Substitutions in a minibinder against a single-stranded DNA-binding protein

The target is a single-stranded DNA-binding protein from Actinomycetota.

Target sequence: MEAAVWITGNVGGDVEFRTFGDDVAYASLRVASTPRLRRGGEWVDGATTWLTVTCTRALAENVRSSVKKGDAVVVVGRLRTNRWEDTERGPQERLVLEAMSIGHDLSRGVSEFRRATRSPSEDTSGVGELIQAAEAQDDDQAKVA

Starting minibinder: NKLKKLEKELLFFPGYDMVAVFEFLKDVEKEGPKKDDKPKLKAYKKNGKDFLKLTANGRKMTFEVQ

Folding the sequences together gives this model.
């Protein structure tokens, strides 16, 4: 049974990025989540929770291009505990948030959005046709006016 | 080339820890290939569970897959 969660926090280091087999992108980042607690009419910081966030494929590529150390983010995903044995360190365990979506937290800053392309040649051709059709309509109206 | 082949093989298996694999691959790349212990991936079953073992340069990591 998987735990579906969402968190907010700040990116604590550089995004780690790697392409496996020159094809599939993977990325990981550390996110620090510090809750704000209300006590006696004041807001105070709670304990900071550090969480490893991983993502793959298009999300990993977009995160690499968009998210930097220090950025405020919202992450939606699934919690998973990974376990393995390592000859140097013995039994190992990591709680990981496998991200389904990551975005900048606009309650804490601003960001600049750009539509992503999935395939440089395939995706841009469809959008280009839509833009050309819209521009042709505007040109026809200008001529009539 | 052996590291590239291992990466392609990893695409077929869920359940390993991505951060640990990143560190493993970086270490192997920095040290360079050792002739007696080149990167390998082995999938096997033990006690009805599936495992994935990565070895290179005297280091071994074994993940439970699933």
């Amino acid at each position: 049974m998987e735990a579906a969660v969402w968190i907010t926090g700040n990116v604590g280091g550089d995004v780690e990025f790697r392409t496996f087999g020159d094809d599939v992108a993977y990325a990981s980042l550390r996110v620090a989540s510090t809750p704000r607690l209300r006590r006696g009419g004041e807001w105070v910081d709670g304990a900071t929770t550090w969480l490893t966030v991983t993502c793959t494929r298009a999300l990993a590529e977009n995160v690499r291009s968009s998210v930097k150390k220090g950025d405020a983010v919202v992450v939606v995903g699934r919690l998973r505990t990974n376990r393995w044995e390592d000859t140097e360190r013995g039994p190992q365990e990591r709680l990981v948030l496998e991200a389904m979506s990551i975005g900048h937290d606009l309650s804490r800053g601003v960001s600049e959005f750009r539509r992503a392309t999935r395939s440089p040649s395939e995706d841009t051709s469809g959008v280009g046709e839509l833009i050309q059709a819209a521009e042709a309509q505007d040109d026809d109206q200008a001529k009539v006016a | 080339n052996k590291l590239k082949k291992l990466e392609k093989e990893l695409l077929f298996f869920p359940g390993y820890d991505m951060v640990a694999v990143f560190e493993f691959l970086k270490d192997v790349e920095k040290e360079g290939p050792k002739k007696d212990d080149k990167p390998k991936l082995k999938a096997y079953k033990k006690n009805g569970k599936d495992f994935l073992k990565l070895t290179a340069n005297g280091r071994k990591m074994t993940f439970e897959v699933q």

Every statement about binding here comes from a predicted interface, so structures and outcomes alike are computed rather than measured.

Round 1 tries Glu7→Tyr/Lys60→Leu, and predicted affinity declines from the starting design, our baseline. In the binder's first helix, Glu7 forms a salt bridge with target Arg18, rests against Phe20 and hydrogen bonds to the Gly21 backbone. Tyrosine keeps Phe20, but has only a hydrogen bond to Arg18 and none to Gly21. Binder Lys4, Lys8 and Leu10 also lose contacts. Leu60, in the third strand, preserves the backbone bonds to target Thr87, so the helix is the likelier source of trouble.

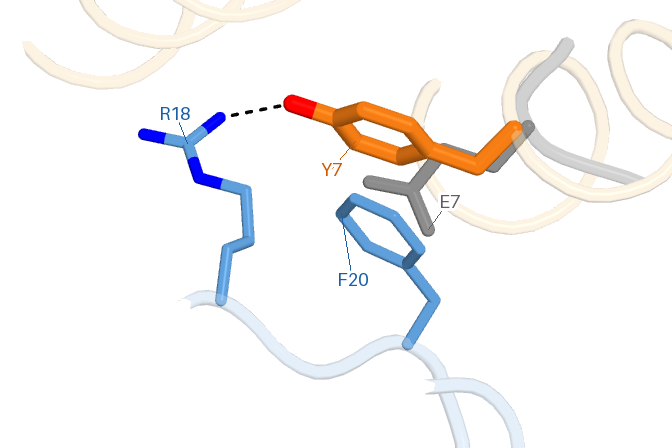
Glu7→Tyr with target Arg18 and Phe20, the old binder laid onto the new pose, with the old side chain gray, the new one orange and target residues blue. These views use one predicted model apiece and draw its polar contacts as dashes; the description keeps to bonds found in a majority of the models.

In round 2, Phe22→Met/Met61→Leu seems to help predicted binding. Phe22, in the binder's second helix, lies across target Glu16, Phe17, Arg18, Phe20 and Tyr26, while methionine here keeps Glu16, Phe17 and Phe20. On the third strand, Leu61 retains target Asp86 but lacks methionine's contact with Trp84. A flexible chain may fit position 22 more easily than a ring, though the contacts don't explain the gain. Both substitutions enter the baseline.

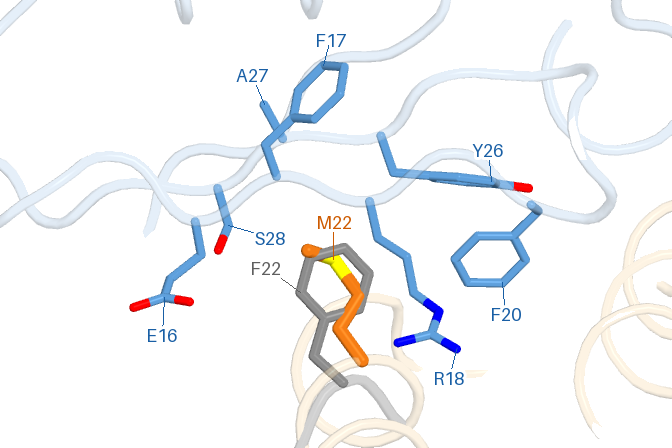
Phe22→Met among target residues including Glu16, Phe17, Arg18, Phe20 and Tyr26.

What Leu11→Ser/Lys60→Glu does to predicted binding in round 3 is leave it about as is. Binder Leu11 touches target Phe20, Val24 and Tyr26, whereas the small serine reaches only Val24. Glu60 holds target Thr87 as lysine does, and binder Glu23 loses a salt bridge to target Arg89. Either the lost contacts matter little or the acid compensates for them. The baseline stays.

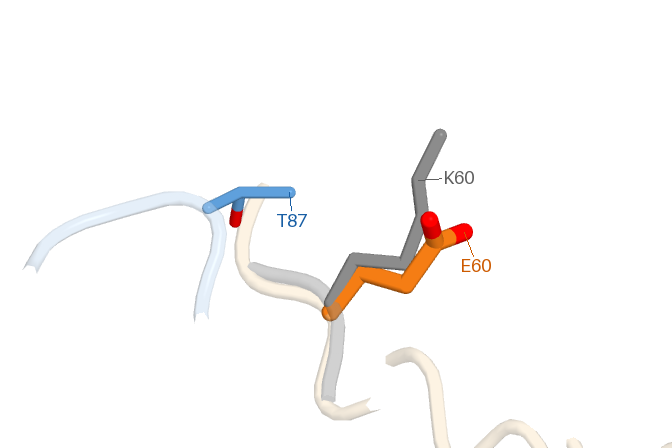
Lys60→Glu beside target Thr87.

Round 4, Glu7→Trp/Phe63→Tyr, brings a large decline in predicted affinity. Trp7 lies against target Phe20 and Tyr26 but gives up the Arg18 salt bridge and the Gly21 hydrogen bond, and binder Lys4, Lys8 and Leu10 again lose contacts. Tyr63 sits on target Trp84 just as phenylalanine does. This suggests that aromatic packing at position 7 is a poor trade for the acid's polar contacts, and the pair is dropped.

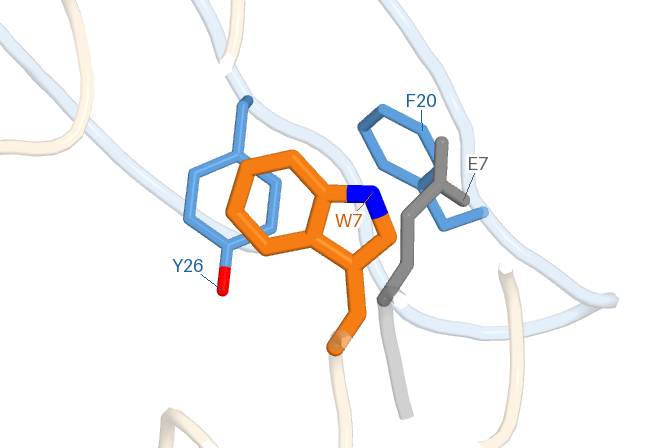
Glu7→Trp with target Phe20 and Tyr26, the old binder laid onto the new pose.

A quick pass on Glu7→Asp/Met18→Lys in round 5 suggests it hurts modelled binding, so neither is kept. Aspartate retains target Arg18 and Phe20 but, one carbon shorter, misses the Gly21 backbone, and binder Lys4 loses its bridge to target Asp22. In the second helix, Met18 touches target Tyr26 and Thr54, while lysine keeps only Tyr26. Either substitution could be responsible.

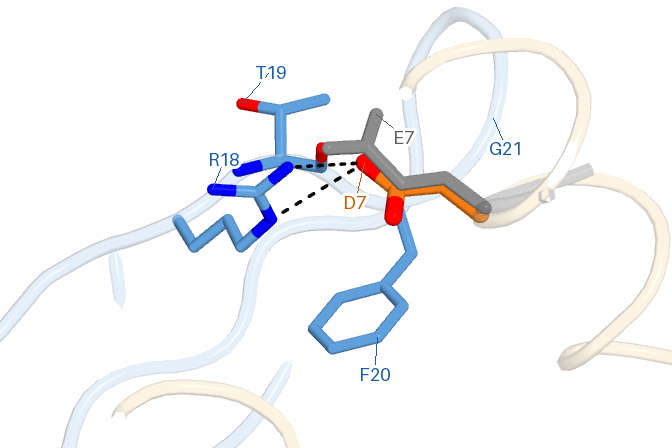
Glu7→Asp with target Arg18, Thr19, Phe20 and Gly21.

What Leu10→Met/Arg59→Asn does in round 6 is weaken predicted binding sharply. Arg59, on the binder's third strand, forms salt bridges with target Asp86 and Glu88, despite the like charge of Arg89 nearby. The short, neutral asparagine only grazes Glu88. Met10 likewise keeps little of leucine's contact with target Phe20, and the bridge from binder Glu23 to target Arg89 goes. Two separate patches suffer together, which may explain the size of the drop. The baseline holds.

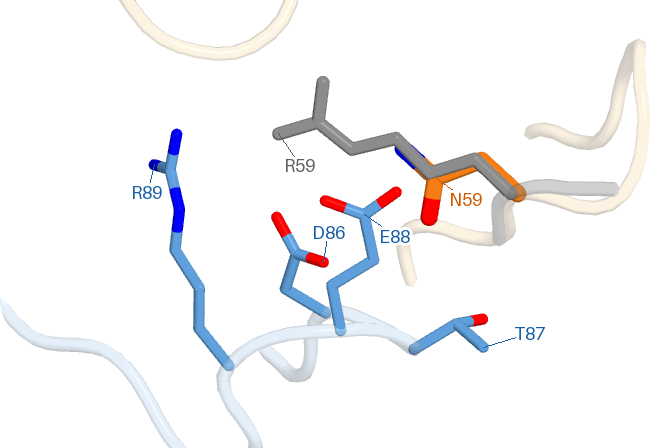
Arg59→Asn with target Asp86, Thr87, Glu88 and Arg89.

For Lys53→Asp/Lys60→Thr in round 7, the affinity prediction is an improvement over the baseline, and both are carried forward. Position 53, on the binder's second strand, has no lasting target contact with either side chain. Thr60 keeps the backbone bonds to target Thr87 without lysine's packing, and binder Glu23 again loses target Arg89. The contacts offer no clear reason for the gain. Threonine's preference for strands might help, as might the reduced positive charge, but neither substitution is tested alone.

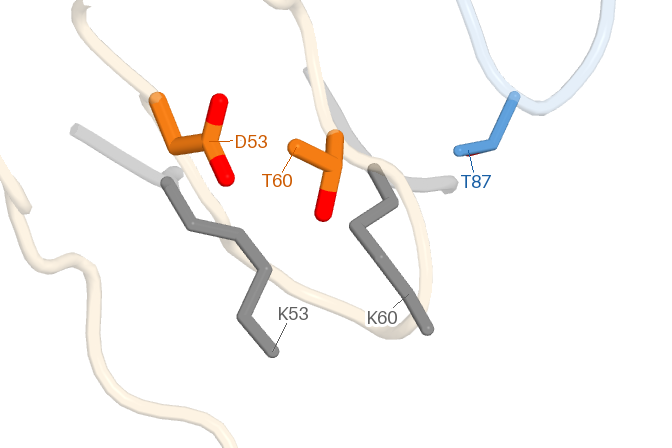
Lys60→Thr and Lys53→Asp, with target Thr87.

Round 8's Lys4→Gln seems neutral for predicted binding. Near the start of the first helix, lysine's salt bridge and packing with target Asp22 give way to a hydrogen bond with the same residue. A neutral polar partner appears sufficient there. The baseline keeps Lys4.

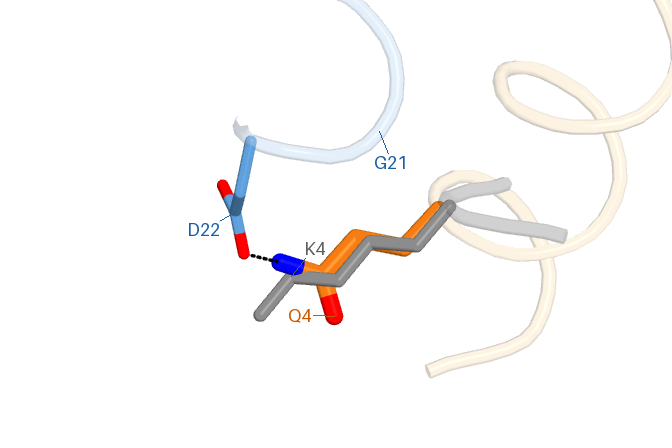
Lys4→Gln beside target Gly21 and Asp22.

In round 9, Glu29→Asp/Thr62→Lys leaves computed binding essentially where it is. The shorter acid in the second helix still bridges to target Arg18. Lys62 keeps the backbone bond to target Glu85 and adds packing against it, as fits a pairing that depends mainly on the main chain. Binder Met22, which touches target Arg18 in the current baseline, loses that contact. Neither substitution is adopted.

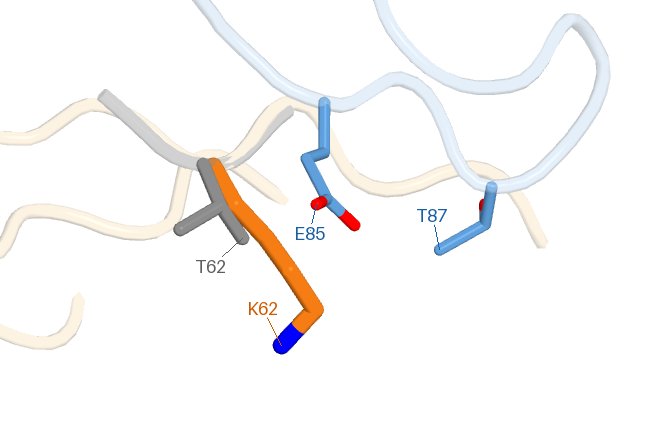
Thr62→Lys with target Glu85 and Thr87.

Round 10 tests Lys8→Ile, and predicted affinity falls below the baseline. Lysine lies against target Gly21, in a loop, whereas isoleucine hardly reaches it. The neighboring binder Glu7 also loses its hydrogen bond to that glycine's backbone. A short, branched side chain probably supports this meeting of helix and loop less well than a long, flexible one, and Lys8 stays.

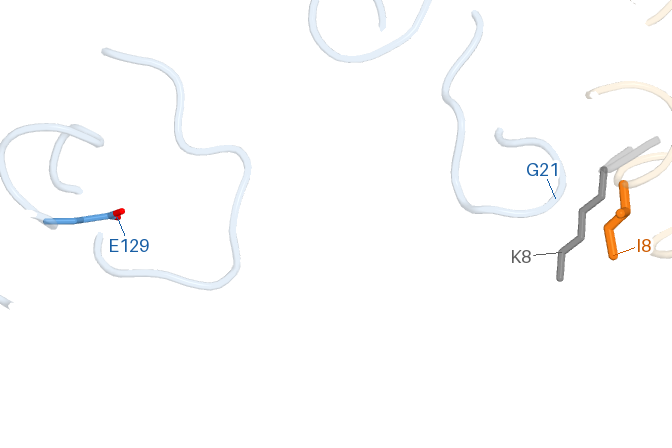
Lys8→Ile with target Gly21 and Glu129.

Pro14→Tyr, in round 11, appears to help modelled binding and joins the baseline. The position lies in the binder loop after the first helix, and neither residue makes consistent contact with the target. The gain belongs to this substitution, yet no direct contact explains it. One possibility is that removing proline's backbone restriction lets the loop place the helices more comfortably.

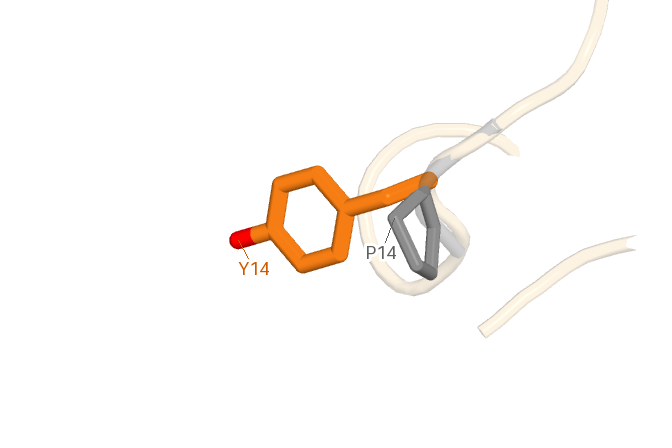
Pro14→Tyr, with no target residue close enough to be drawn.

What Glu7→Gln/Ala20→Leu does to predicted binding in round 12 is weaken it greatly. In the baseline, Glu7 engages target Arg18, Phe20 and Gly21, while Ala20 in the second helix sits against target Trp84. The variant cannot be placed reliably, so its contacts are unknown. Losing the charge at position 7 and crowding position 20 are both plausible causes. The pair is discarded.

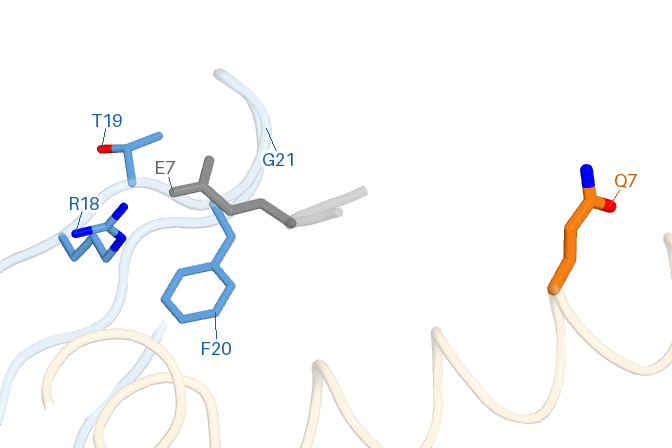
Glu7→Gln laid onto the earlier design's pose, with target Arg18, Thr19, Phe20 and Gly21.

With Leu11→Val/Arg59→Tyr in round 13, expected affinity drops far below the baseline, which stands. Again there is no trustworthy pose. Valine shortens a side chain that touches target Phe20, Val24 and Tyr26, and tyrosine removes the charge that pairs with target Asp86 and Glu88. Since serine at position 11 is tolerated in round 3 and round 6 also removes Arg59, suspicion falls mainly on position 59.

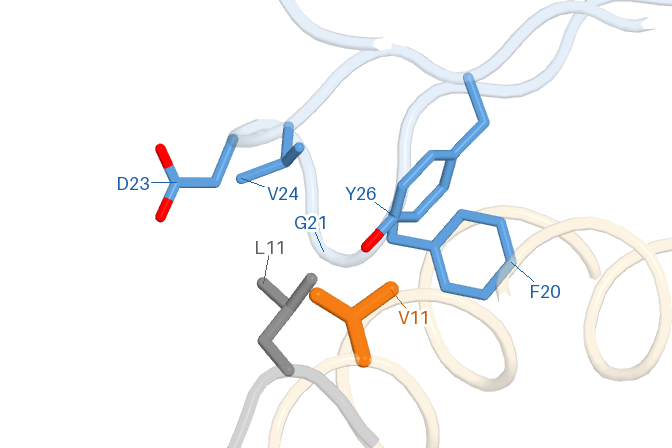
Leu11→Val laid onto the earlier design's pose, with target Phe20, Gly21, Asp23, Val24 and Tyr26.

Round 14's Lys8→Arg/Met18→Glu looks binding-neutral in the prediction. Arg8 stays against target Gly21, hydrogen bonds to its backbone and adds a salt bridge to target Asp23. Glu18 keeps target Tyr26 and trades Thr54 for a bridge to Arg80, while binder Leu25 loses target Phe20. The new charge pairs may only offset the lost packing and the cost of shedding water. The baseline is unchanged.

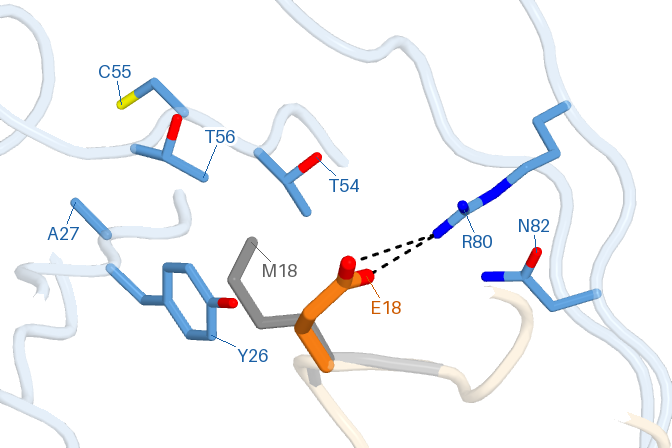
Met18→Glu among target residues including Tyr26, Thr54 and Arg80.

The effect of Asp17→Arg/Ala20→Ile in round 15 is to weaken predicted binding. Asp17, in the binder loop just before the second helix, hydrogen bonds to target Asn82, bridges to Arg94 and touches Trp84. Arginine merely brushes Asn82, perhaps repelled by Arg94. Ile20 extends alanine's contact with target Trp84 to Asn82 and Arg94, but the binder shifts. Its Tyr14 picks up target Val24, Ala25 and Thr56, while its Lys4 and Glu7 lose their salt bridges. Neither substitution is kept.

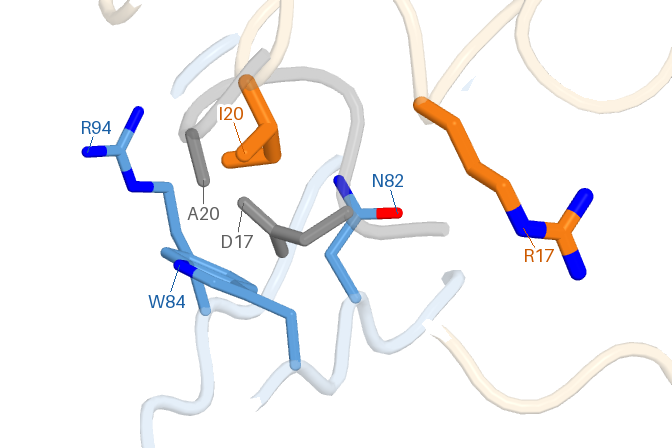
Asp17→Arg and Ala20→Ile with target Asn82, Trp84 and Arg94, the old binder laid onto the new pose.

Round 16 tries Asp17→Trp, and predicted affinity declines steeply. Tryptophan rests on target Asn82 without the hydrogen bond, and the Trp84 and Arg94 contacts vanish. The pose moves again: binder Tyr14 meets target Phe20 and Tyr26, and binder Tyr16 meets target Arg80, while the bridges from binder Lys4 and Glu7 break. As a lone substitution, this is good evidence that the small acid helps set the modelled pose, and Asp17 stays.

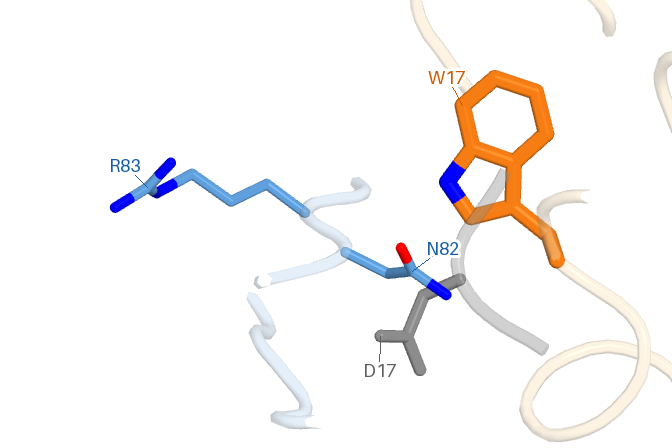
Asp17→Trp with target Asn82 and Arg83, the old binder laid onto the new pose.

In round 17, Asp17→Tyr/Arg59→Lys seems to hurt predicted binding badly, and is not adopted. No dependable pose emerges. Tyrosine cannot replace aspartate's salt bridge to target Arg94, and lysine, though still positive, may not span target Asp86 and Glu88 as arginine does. Given round 16, the ring at position 17 could be enough to account for the loss.

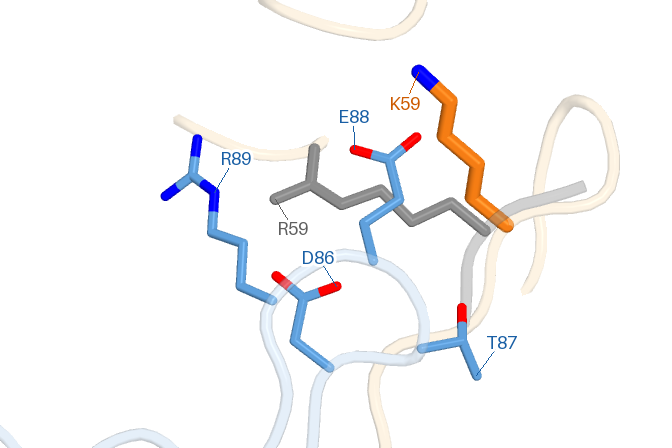
Arg59→Lys laid onto the earlier design's pose, with target Asp86, Thr87, Glu88 and Arg89.

The best design overall is the baseline from round 11, carrying Pro14→Tyr/Phe22→Met/Lys53→Asp/Lys60→Thr/Met61→Leu. It is predicted to bind far better than the start, with a confidently modelled interface in which Met22 does touch target Arg18 and Leu61 does touch target Trp84.

Final sequence: NKLKKLEKELLFFYGYDMVAVMEFLKDVEKEGPKKDDKPKLKAYKKNGKDFLDLTANGRTLTFEVQ

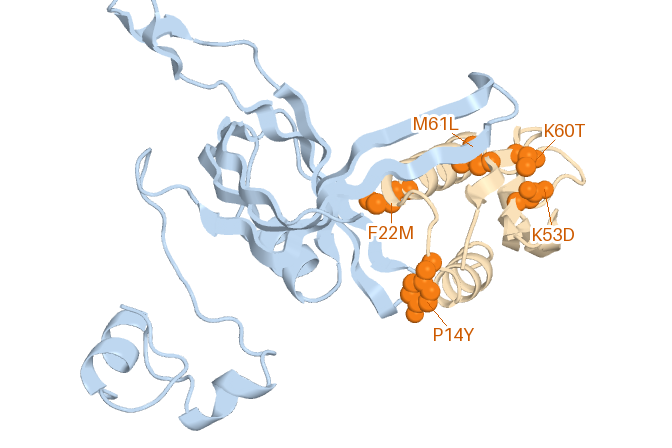
The whole final complex, target pale blue and binder pale orange, with side chains that differ from the start as orange spheres.

For this target, the predictions favor well-placed charges around nonpolar contacts with its Phe20, Tyr26 and Trp84. The clearest preference is aspartate at binder position 17, facing target Asn82 and Arg94. Glutamate at 7, facing target Arg18 and Gly21, and arginine at 59, facing target Asp86 and Glu88, also look important, though that evidence comes from paired substitutions. Position 8 seems to suit a long, flexible, basic side chain against target Gly21.

Binder positions 60 and 62 pair through the backbone with target Thr87 and Glu85 and accept varied side chains. The favored combination has Thr60 with Asp53, Met22 with Leu61, and tyrosine in place of proline at 14. The predictions argue against aromatic rings at 7 or 17, a positive charge at 17, isoleucine at 8 and a neutral residue at 59, and against assuming that an extra salt bridge means a better design.